User: The target is a T9SS type A sorting domain-containing protein from Pedobacter.

Target sequence: MPEIKANIQPYKPSYMSIGGSGMFNTYSTIPKSATTANGKDKLLSIVKIYPNPVEDQLNIILSIGKDGTQTTIKIIDLLGNEVVTLANERLNAGEQTKSFTIPSRLNAGIYFLRVVAGSESQVKRISVL

Starting nanobody, numbered sequentially rather than by an antibody scheme: QWQLVESGGGLVQAGGSLRLSCTASGFISGIYLTGWYRQTAGNEREWVASIFSDDAATYADSVKGRFTISRDNAKNTVYLQMNSLKPEDTAVYYCAAAAPGSHYNSWGQGTPVTVSS

Structure prediction before any mutation:
């Protein structure tokens, strides 16, 4: 019986960190509706992720509700390891398209794309070929 | 390091509901991701739903809108509420959880769910 990709990446001495923030950092962030210049908009919305399944190039359309919002975008495996940090930056309000190369070291399988923006977070499932 | 026990399975008619529980013995304050999986004989385990410690949750397409994953930290328990069940949901359901420094989750015995037409 093949396992679910519980061991998608072999444990490595890169040491529980992915791009410096690692899986130990931010899981206690409580999402809330932010009061923005618009007053009613969510601080974070994942508008679209494509293609899914993805081979090497992933596109993410985000809507950010407030200028200067600290935003991280990470790929997390089914075991909860943060295997790639795709972005760690402040983003301005508006709809934005971000394009990323999926590292070839990622095995094919199901992953989570997790976006944290200020106090809000969203997670979507992606399939990597 | 910890044990997970699945419960709440049973026999139910199509259209019915069940709530599965995944309870951790020996609570580990670092659990940040819990997932439900299911398996039929001769097939690979299929991911069903997962929830992070900040309650962000995501679902397989086949169950979205019918299943809801939730947490109760006081009981060290993650639930899978399964509504509008279909015969295709018949499987043994397993949970798995992740904490920092853990690269392997043990699978319990699972809890069988049978949905009759």
């Amino acid at each position: 019986m093949p396992e679910i990709k519980a061991n998608i990446q072999p444990y490595k001495p890169s040491y529980m960190s992915i791009g410096g923030s690692g899986m130990f950092n931010t899981y206690s962030t409580i999402p809330k509706s932010a009061t923005t210049a618009n007053g009613k908009d969510k601080l974070l919305s994942i508008v679209k992720i494509y293609p899914n399944p993805v081979e090497d190039q992933l596109n993410i359309i985000l809507s950010i509700g407030k200028d200067g919002t600290q935003t991280t975008i990470k790929i997390i495996d089914l075991l909860g390891n943060e295997v790639v940090t795709l972005a760690n930056e402040r983003l301005n309000a508006g709809e934005q398209t971000k394009s990323f190369t999926i590292p070839s070291r990622l095995n094919a399988g199901i992953y989570f794309l997790r976006v944290v923006a200020g106090s809000e977070s969203q997670v979507k499932r992606i399939s990597v070929l | 390091q910890w044990q997970l026990v699945e419960s709440g399975g049973g026999l139910v008619q199509a259209g019915g509901s069940l709530r599965l529980s995944c309870t951790a013995s020996g609570f580990i304050s670092g659990i940040y991701l819990t997932g439900w999986y299911r398996q039929t004989a001769g097939n690979e385990r299929e991911w069903v739903a997962s929830i992070f410690s900040d309650d962000a949750a995501t679902y397989a397409d086949s169950v979205k809108g019918r299943f809801t994953i939730s947490r109760d930290n006081a009981k060290n328990t993650v639930y899978l509420q399964m509504n509008s069940l279909k015969p295709e949901d018949t499987a043994v359901y397993y949970c798995a959880a992740a904490a920092p420094g853990s690269h392997y989750n043990s699978w319990g015995q699972g809890t069988p769910v049978t949905v009759s037409s």

Advisor: All structures and outcomes here are computed predictions, untested by experiment.

User: Is predicted binding diminished in the nanobody variant with F52P and A57V?

Advisor: Yes, diminished. In the parent, F52 in CDR2 lies against target I76, F112, R114 and V123, while binder A57 only grazes that valine. The variant cannot be placed reliably. Losing the aromatic ring is a plausible cause, but either mutation could be responsible.

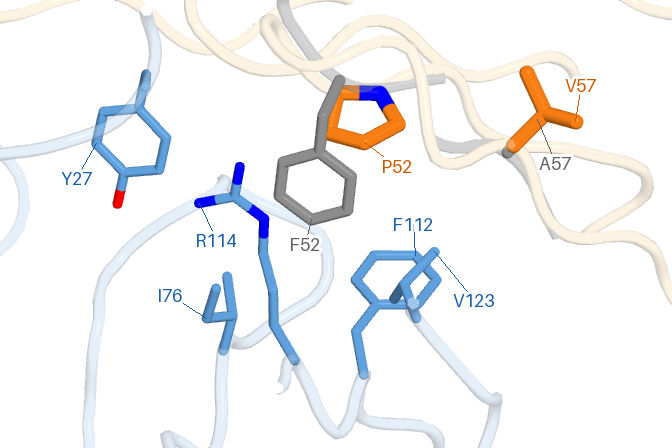
F52P and A57V on the parent's pose near target I76, F112, R114 and V123, with old side chains gray, new ones orange and target residues blue. In every panel, a dashed line is a polar contact in that particular model; the description keeps to bonds found in a majority of the models.

User: Does Y32M compromise modelled binding relative to the parent?

Advisor: Yes, it does. Y32 in CDR1 rests on target G80 and hydrogen-bonds to its backbone. Methionine lacks both the ring and the hydroxyl, which may be why no dependable pose emerges.

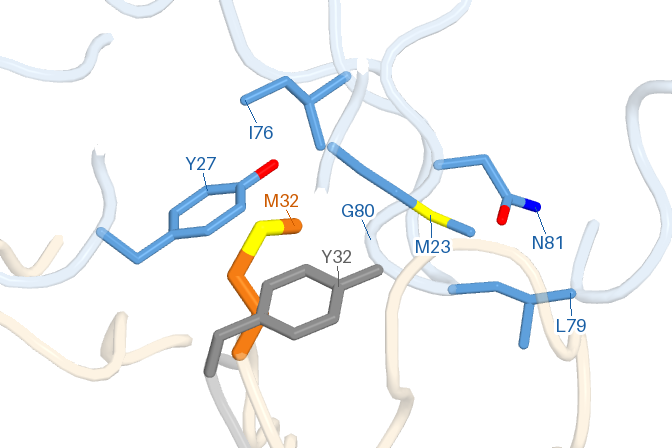
Y32M on the parent's pose, near target L79, G80 and N81.

User: Is the A98R variant expected to bind worse?

Advisor: No, better, and it becomes the parent. A98 in CDR3 simply sits against target L79, whereas arginine hydrogen-bonds to that residue's backbone and to target N81. The pose shifts, and binder N105 also meets target L79. A long hydrogen-bond donor seems to suit this loop's polar groups.

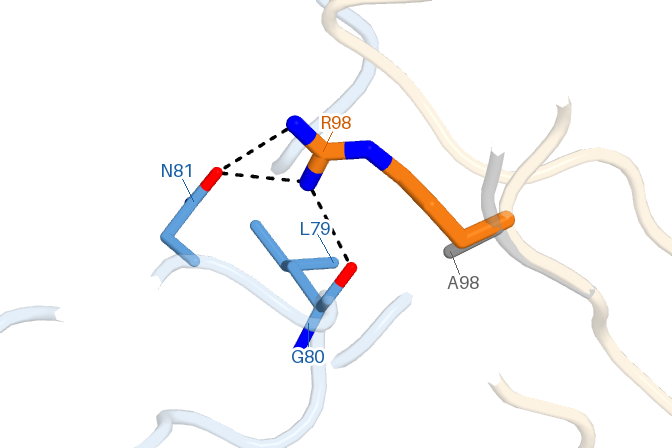
A98R in the new pose, with target L79, G80 and N81.

User: Would F52R be worth keeping for binding?

Advisor: No, predicted binding declines sharply, and no reliable pose remains. A positive charge replaces the ring that covers target I76, F112 and V123, probably a poor match for a hydrophobic patch bordered by the target's own R114.

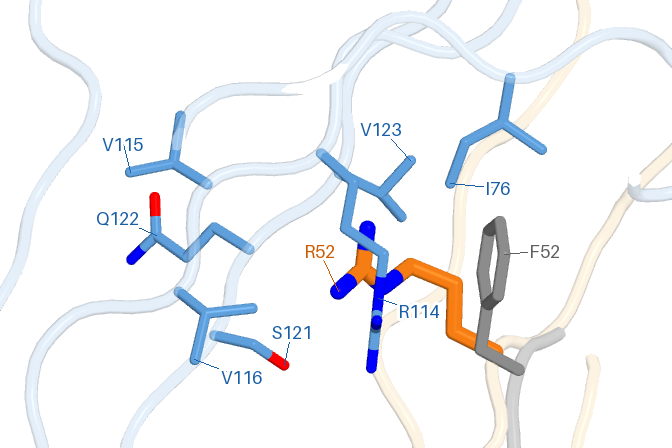
F52R on the parent's pose, near target I76, R114 and V123.

User: Is computed binding diminished with Y104R?

Advisor: Yes, greatly. Y104 in CDR3 has no consistent contact with the target, yet the variant cannot be positioned with confidence. The contacts do not explain this; the tyrosine might support the loop's shape.

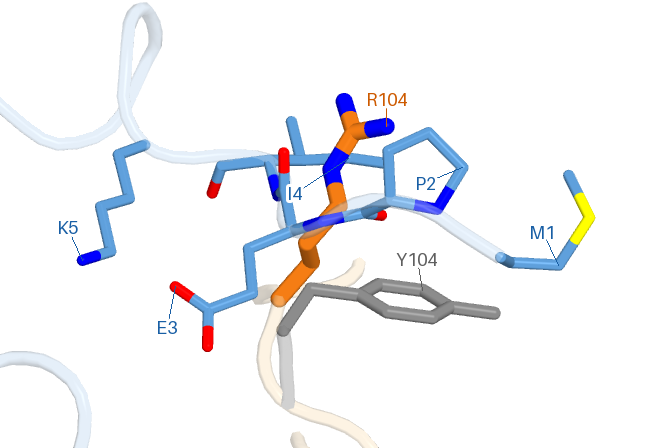
Y104R on the parent's pose, with target residues M1 to K5.

User: Do F52W and N105Y together compromise predicted binding?

Advisor: Yes, severely. W52 keeps the phenylalanine's partners, and Y105 in CDR3 still meets target L79, but the pose shifts. Binder Y37 gains a hydrogen bond to the target's L78 backbone, and binder R98 settles against target G80. Meanwhile, binder Y32 and L33 lose their packing against target G80 and F112, respectively. Extra bulk at either site may unseat CDR1.

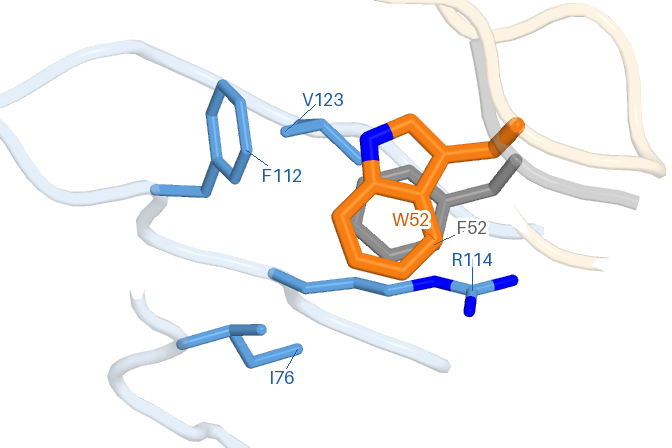
F52W with target I76, F112, R114 and V123.

User: Is the Y59W variant predicted to bind worse?

Advisor: No, better, so it is carried forward. Y59 in CDR2 makes no lasting target contact, and tryptophan only brushes target R125. So little contact hardly explains the gain, though the accompanying shift in pose may contribute.

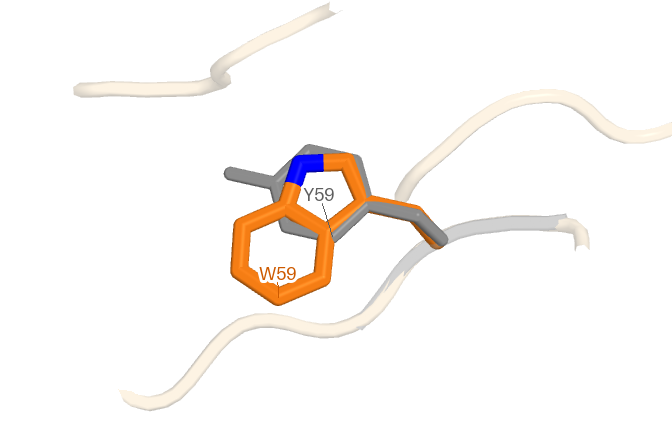
Y59W in the new pose, with no target residue close enough to draw.

User: If A57V were adopted alone, would it be worth keeping?

Advisor: No, modelled binding falls steeply. Valine grazes target V123 just as alanine does, but the pose shifts, separating binder A56 from target Q122 and binder T58 from target K124. The branched side chain may disturb its CDR2 neighbours.

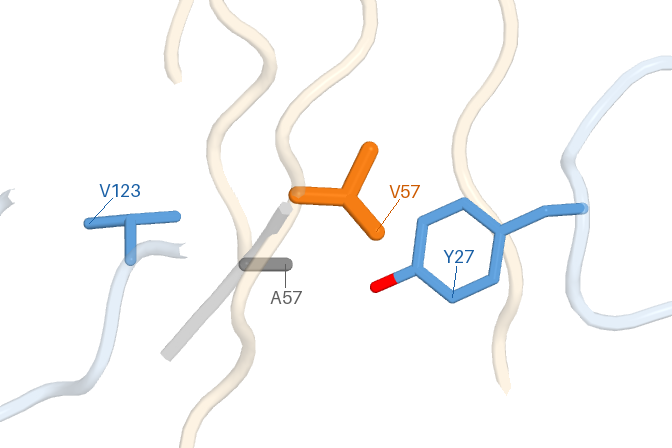
A57V with target Y27 and V123.

User: Is predicted binding diminished in the S50F variant?

Advisor: Yes, by a wide margin. S50 in CDR2 tucks against target F112. Phenylalanine reaches target L78 and G80 as well, but in a different pose, suggesting that the parent's arrangement has no room for a ring here.

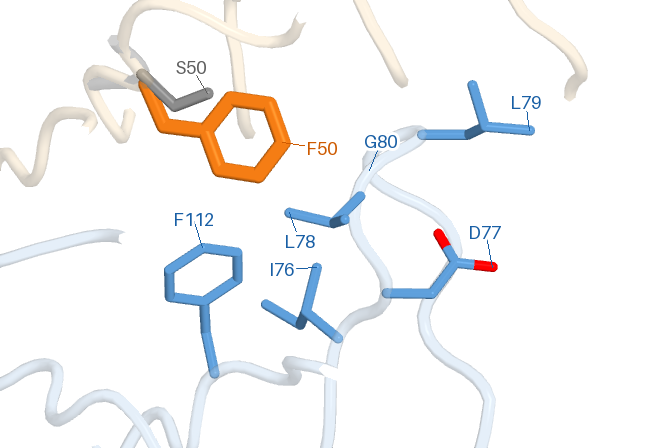
S50F in the new pose, near target L78, G80 and F112.

User: Does A57L compromise computed binding?

Advisor: Yes, badly. The light touch on target V123 disappears and the nanobody adopts another pose. As with valine, a larger side chain appears hard to accommodate.

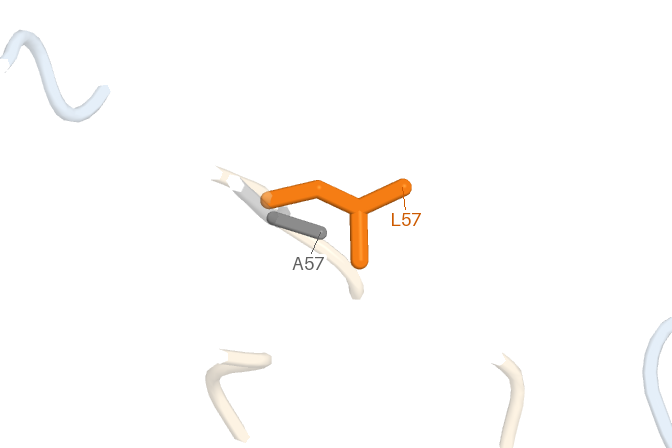
A57L in the new pose, with no target residue near enough to show.

User: Is the A57S variant expected to bind worse?

Advisor: No, about equally, and the parent keeps alanine. The pose shifts, but serine skims target V123 much as before. Alongside valine and leucine, this suggests that small size matters most here.

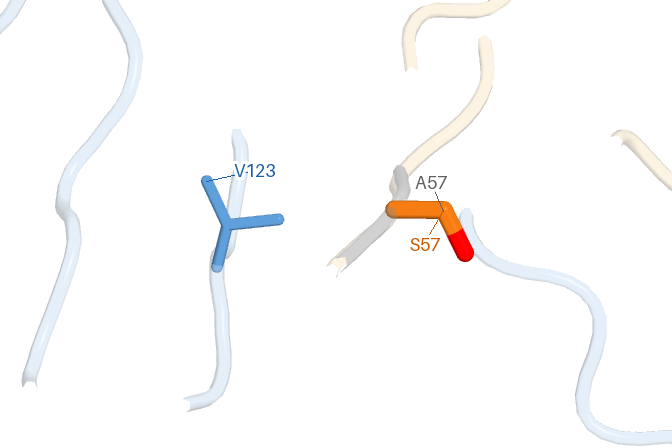
A57S in the new pose, with target V123.

User: Would Y32A be worth adopting?

Advisor: No, predicted binding drops a long way. In the current parent, Y32 lies against target G80 and hydrogen-bonds to target E82. Alanine keeps neither contact, and the pose shifts. Since methionine also fares worse, the tyrosine's ring, hydroxyl or both probably matter.

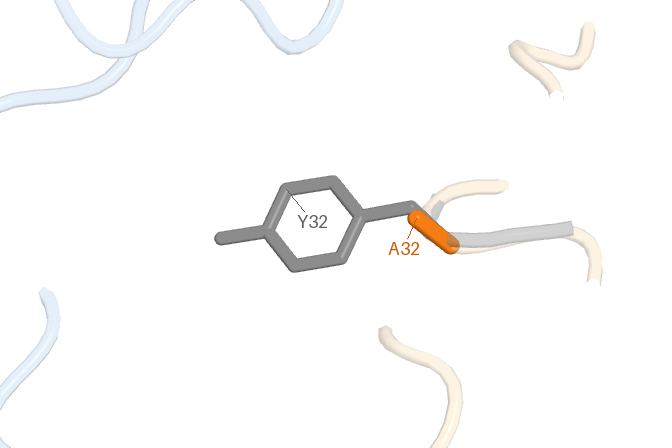
Y32A in the new pose, with no target residue within drawing range.

User: Is modelled binding diminished with R98V?

Advisor: Yes, diminished. Valine scarcely reaches target L79, and its side chain cannot make arginine's hydrogen bonds to that backbone or to target N81, which likely accounts for the decline. As the pose shifts, binder Y32 also trades its hydrogen bond with target E82 for one with the target's G80 backbone.

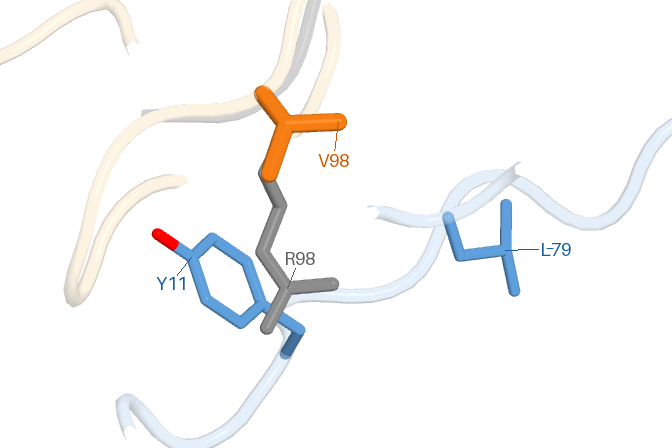
R98V in the new pose, with target Y11 and L79.

User: Does D54L compromise predicted binding?

Advisor: Yes, heavily. D54 in CDR2 forms a salt bridge with target R114 and a hydrogen bond with target S121. Leucine's side chain can supply neither, and the variant has no trustworthy pose. This polar rim of the hydrophobic patch seems to favor a negative charge.

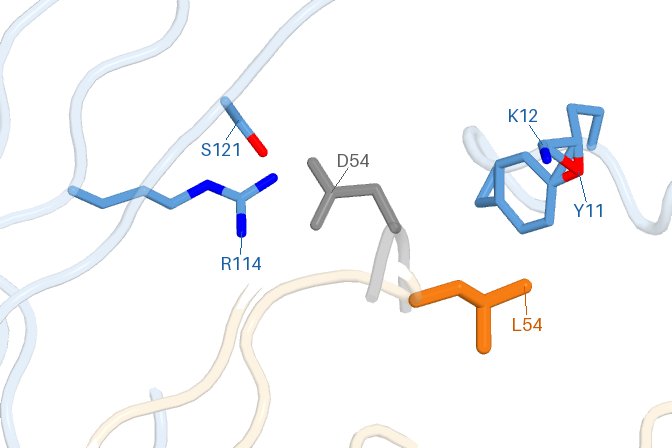
D54L on the parent's pose, near target R114 and S121.

User: Is a variant with G30R and A56V expected to bind worse?

Advisor: Yes, worse. Position 30 in CDR1 makes no steady contact as either residue. A56 in CDR2 nestles against target Q122 and V123, whereas valine retains only V123, in a different pose. The lost packing could matter, as could the loss of glycine's flexibility, but the two cannot be separated.

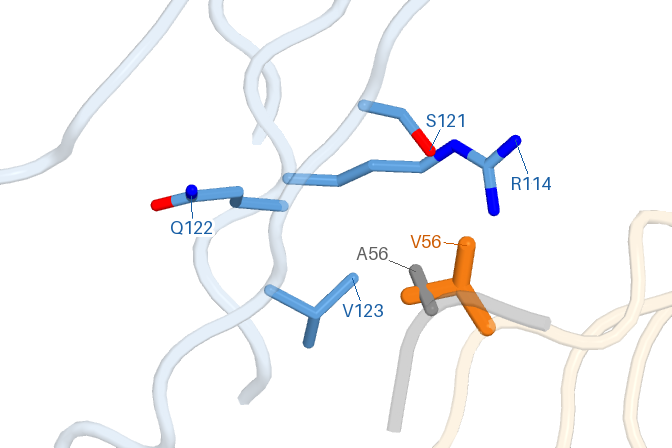
A56V with target R114, S121, Q122 and V123.

User: If S29G and D55G were adopted, would they be worth keeping?

Advisor: Yes, computed binding improves, and both enter the parent. Neither position 29 in CDR1 nor 55 in CDR2 contacts the target consistently, before or after, so direct contacts offer no explanation. The pose shifts, and glycine may let a loop settle more easily, but neither mutation can be credited alone.

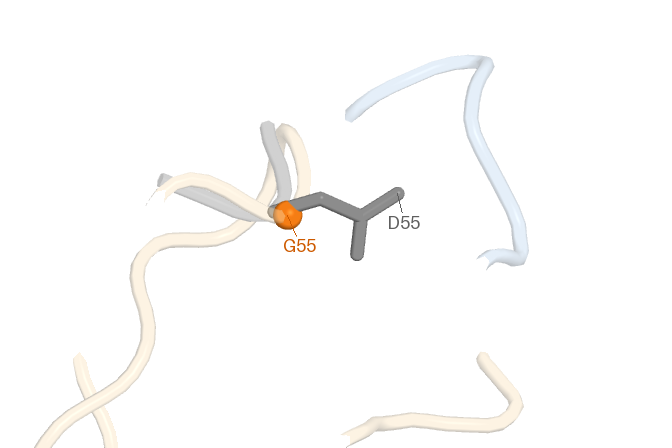
D55G in the new pose, with no target residue close enough to appear.

User: Is predicted binding diminished with A56T and W59M?

Advisor: Yes, greatly. In a shifted pose, T56 meets target S121 instead of Q122 and V123, while M59 loses tryptophan's faint contact with target R125. Both variants that enlarge position 56 fare worse, hinting at limited room, but each carries a second mutation.

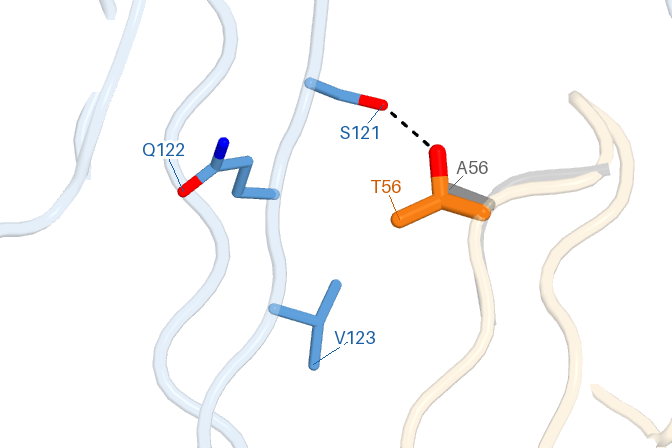
A56T in the new pose, with target S121, Q122 and V123.

User: Which design ranks best overall?

Advisor: The one carrying S29G, D55G, Y59W and A98R. It is predicted to bind far better than the start, with a confidently modelled interface.

Its sequence: QWQLVESGGGLVQAGGSLRLSCTASGFIGGIYLTGWYRQTAGNEREWVASIFSDGAATWADSVKGRFTISRDNAKNTVYLQMNSLKPEDTAVYYCAARAPGSHYNSWGQGTPVTVSS

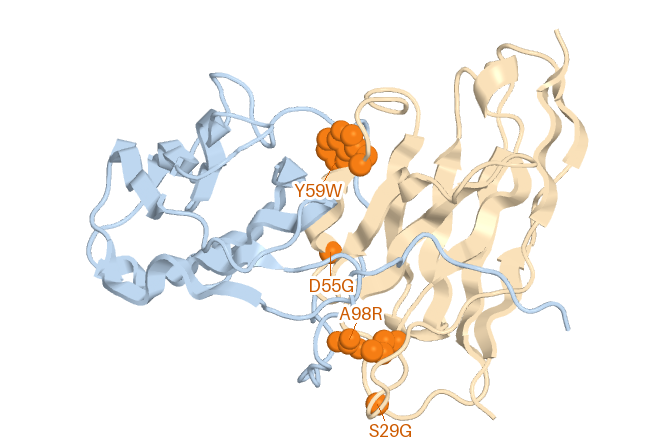
The whole final complex, with the target pale blue, the binder pale orange and side chains that differ from the start as orange spheres.

User: What does this target want from a binder?

Advisor: On the target's strands, the predictions favor hydrophobic cover with polar partners at its edge. Binder F52 covers target I76, F112 and V123, small S50 fits against target F112, and acidic D54 pairs with target R114 and S121. On the target's loop from L79 to E82, they favor hydrogen bonds from the binder's aromatic Y32 and long, basic R98.

Binder L33, W47 and T58 also surround target F112 in the model, and binder D61 forms a salt bridge with target R125, though no variant tests these. Where the binder makes little contact, the predictions favor alanine or serine at 57, tryptophan at 59, tyrosine over arginine at 104, and glycines at 29 and 55 as a pair.

They argue against bulk at binder positions 50, 57 and possibly 56, a positive charge at 52, and nonpolar replacements for the hydrogen-bonding side chains at 32, 54 and 98.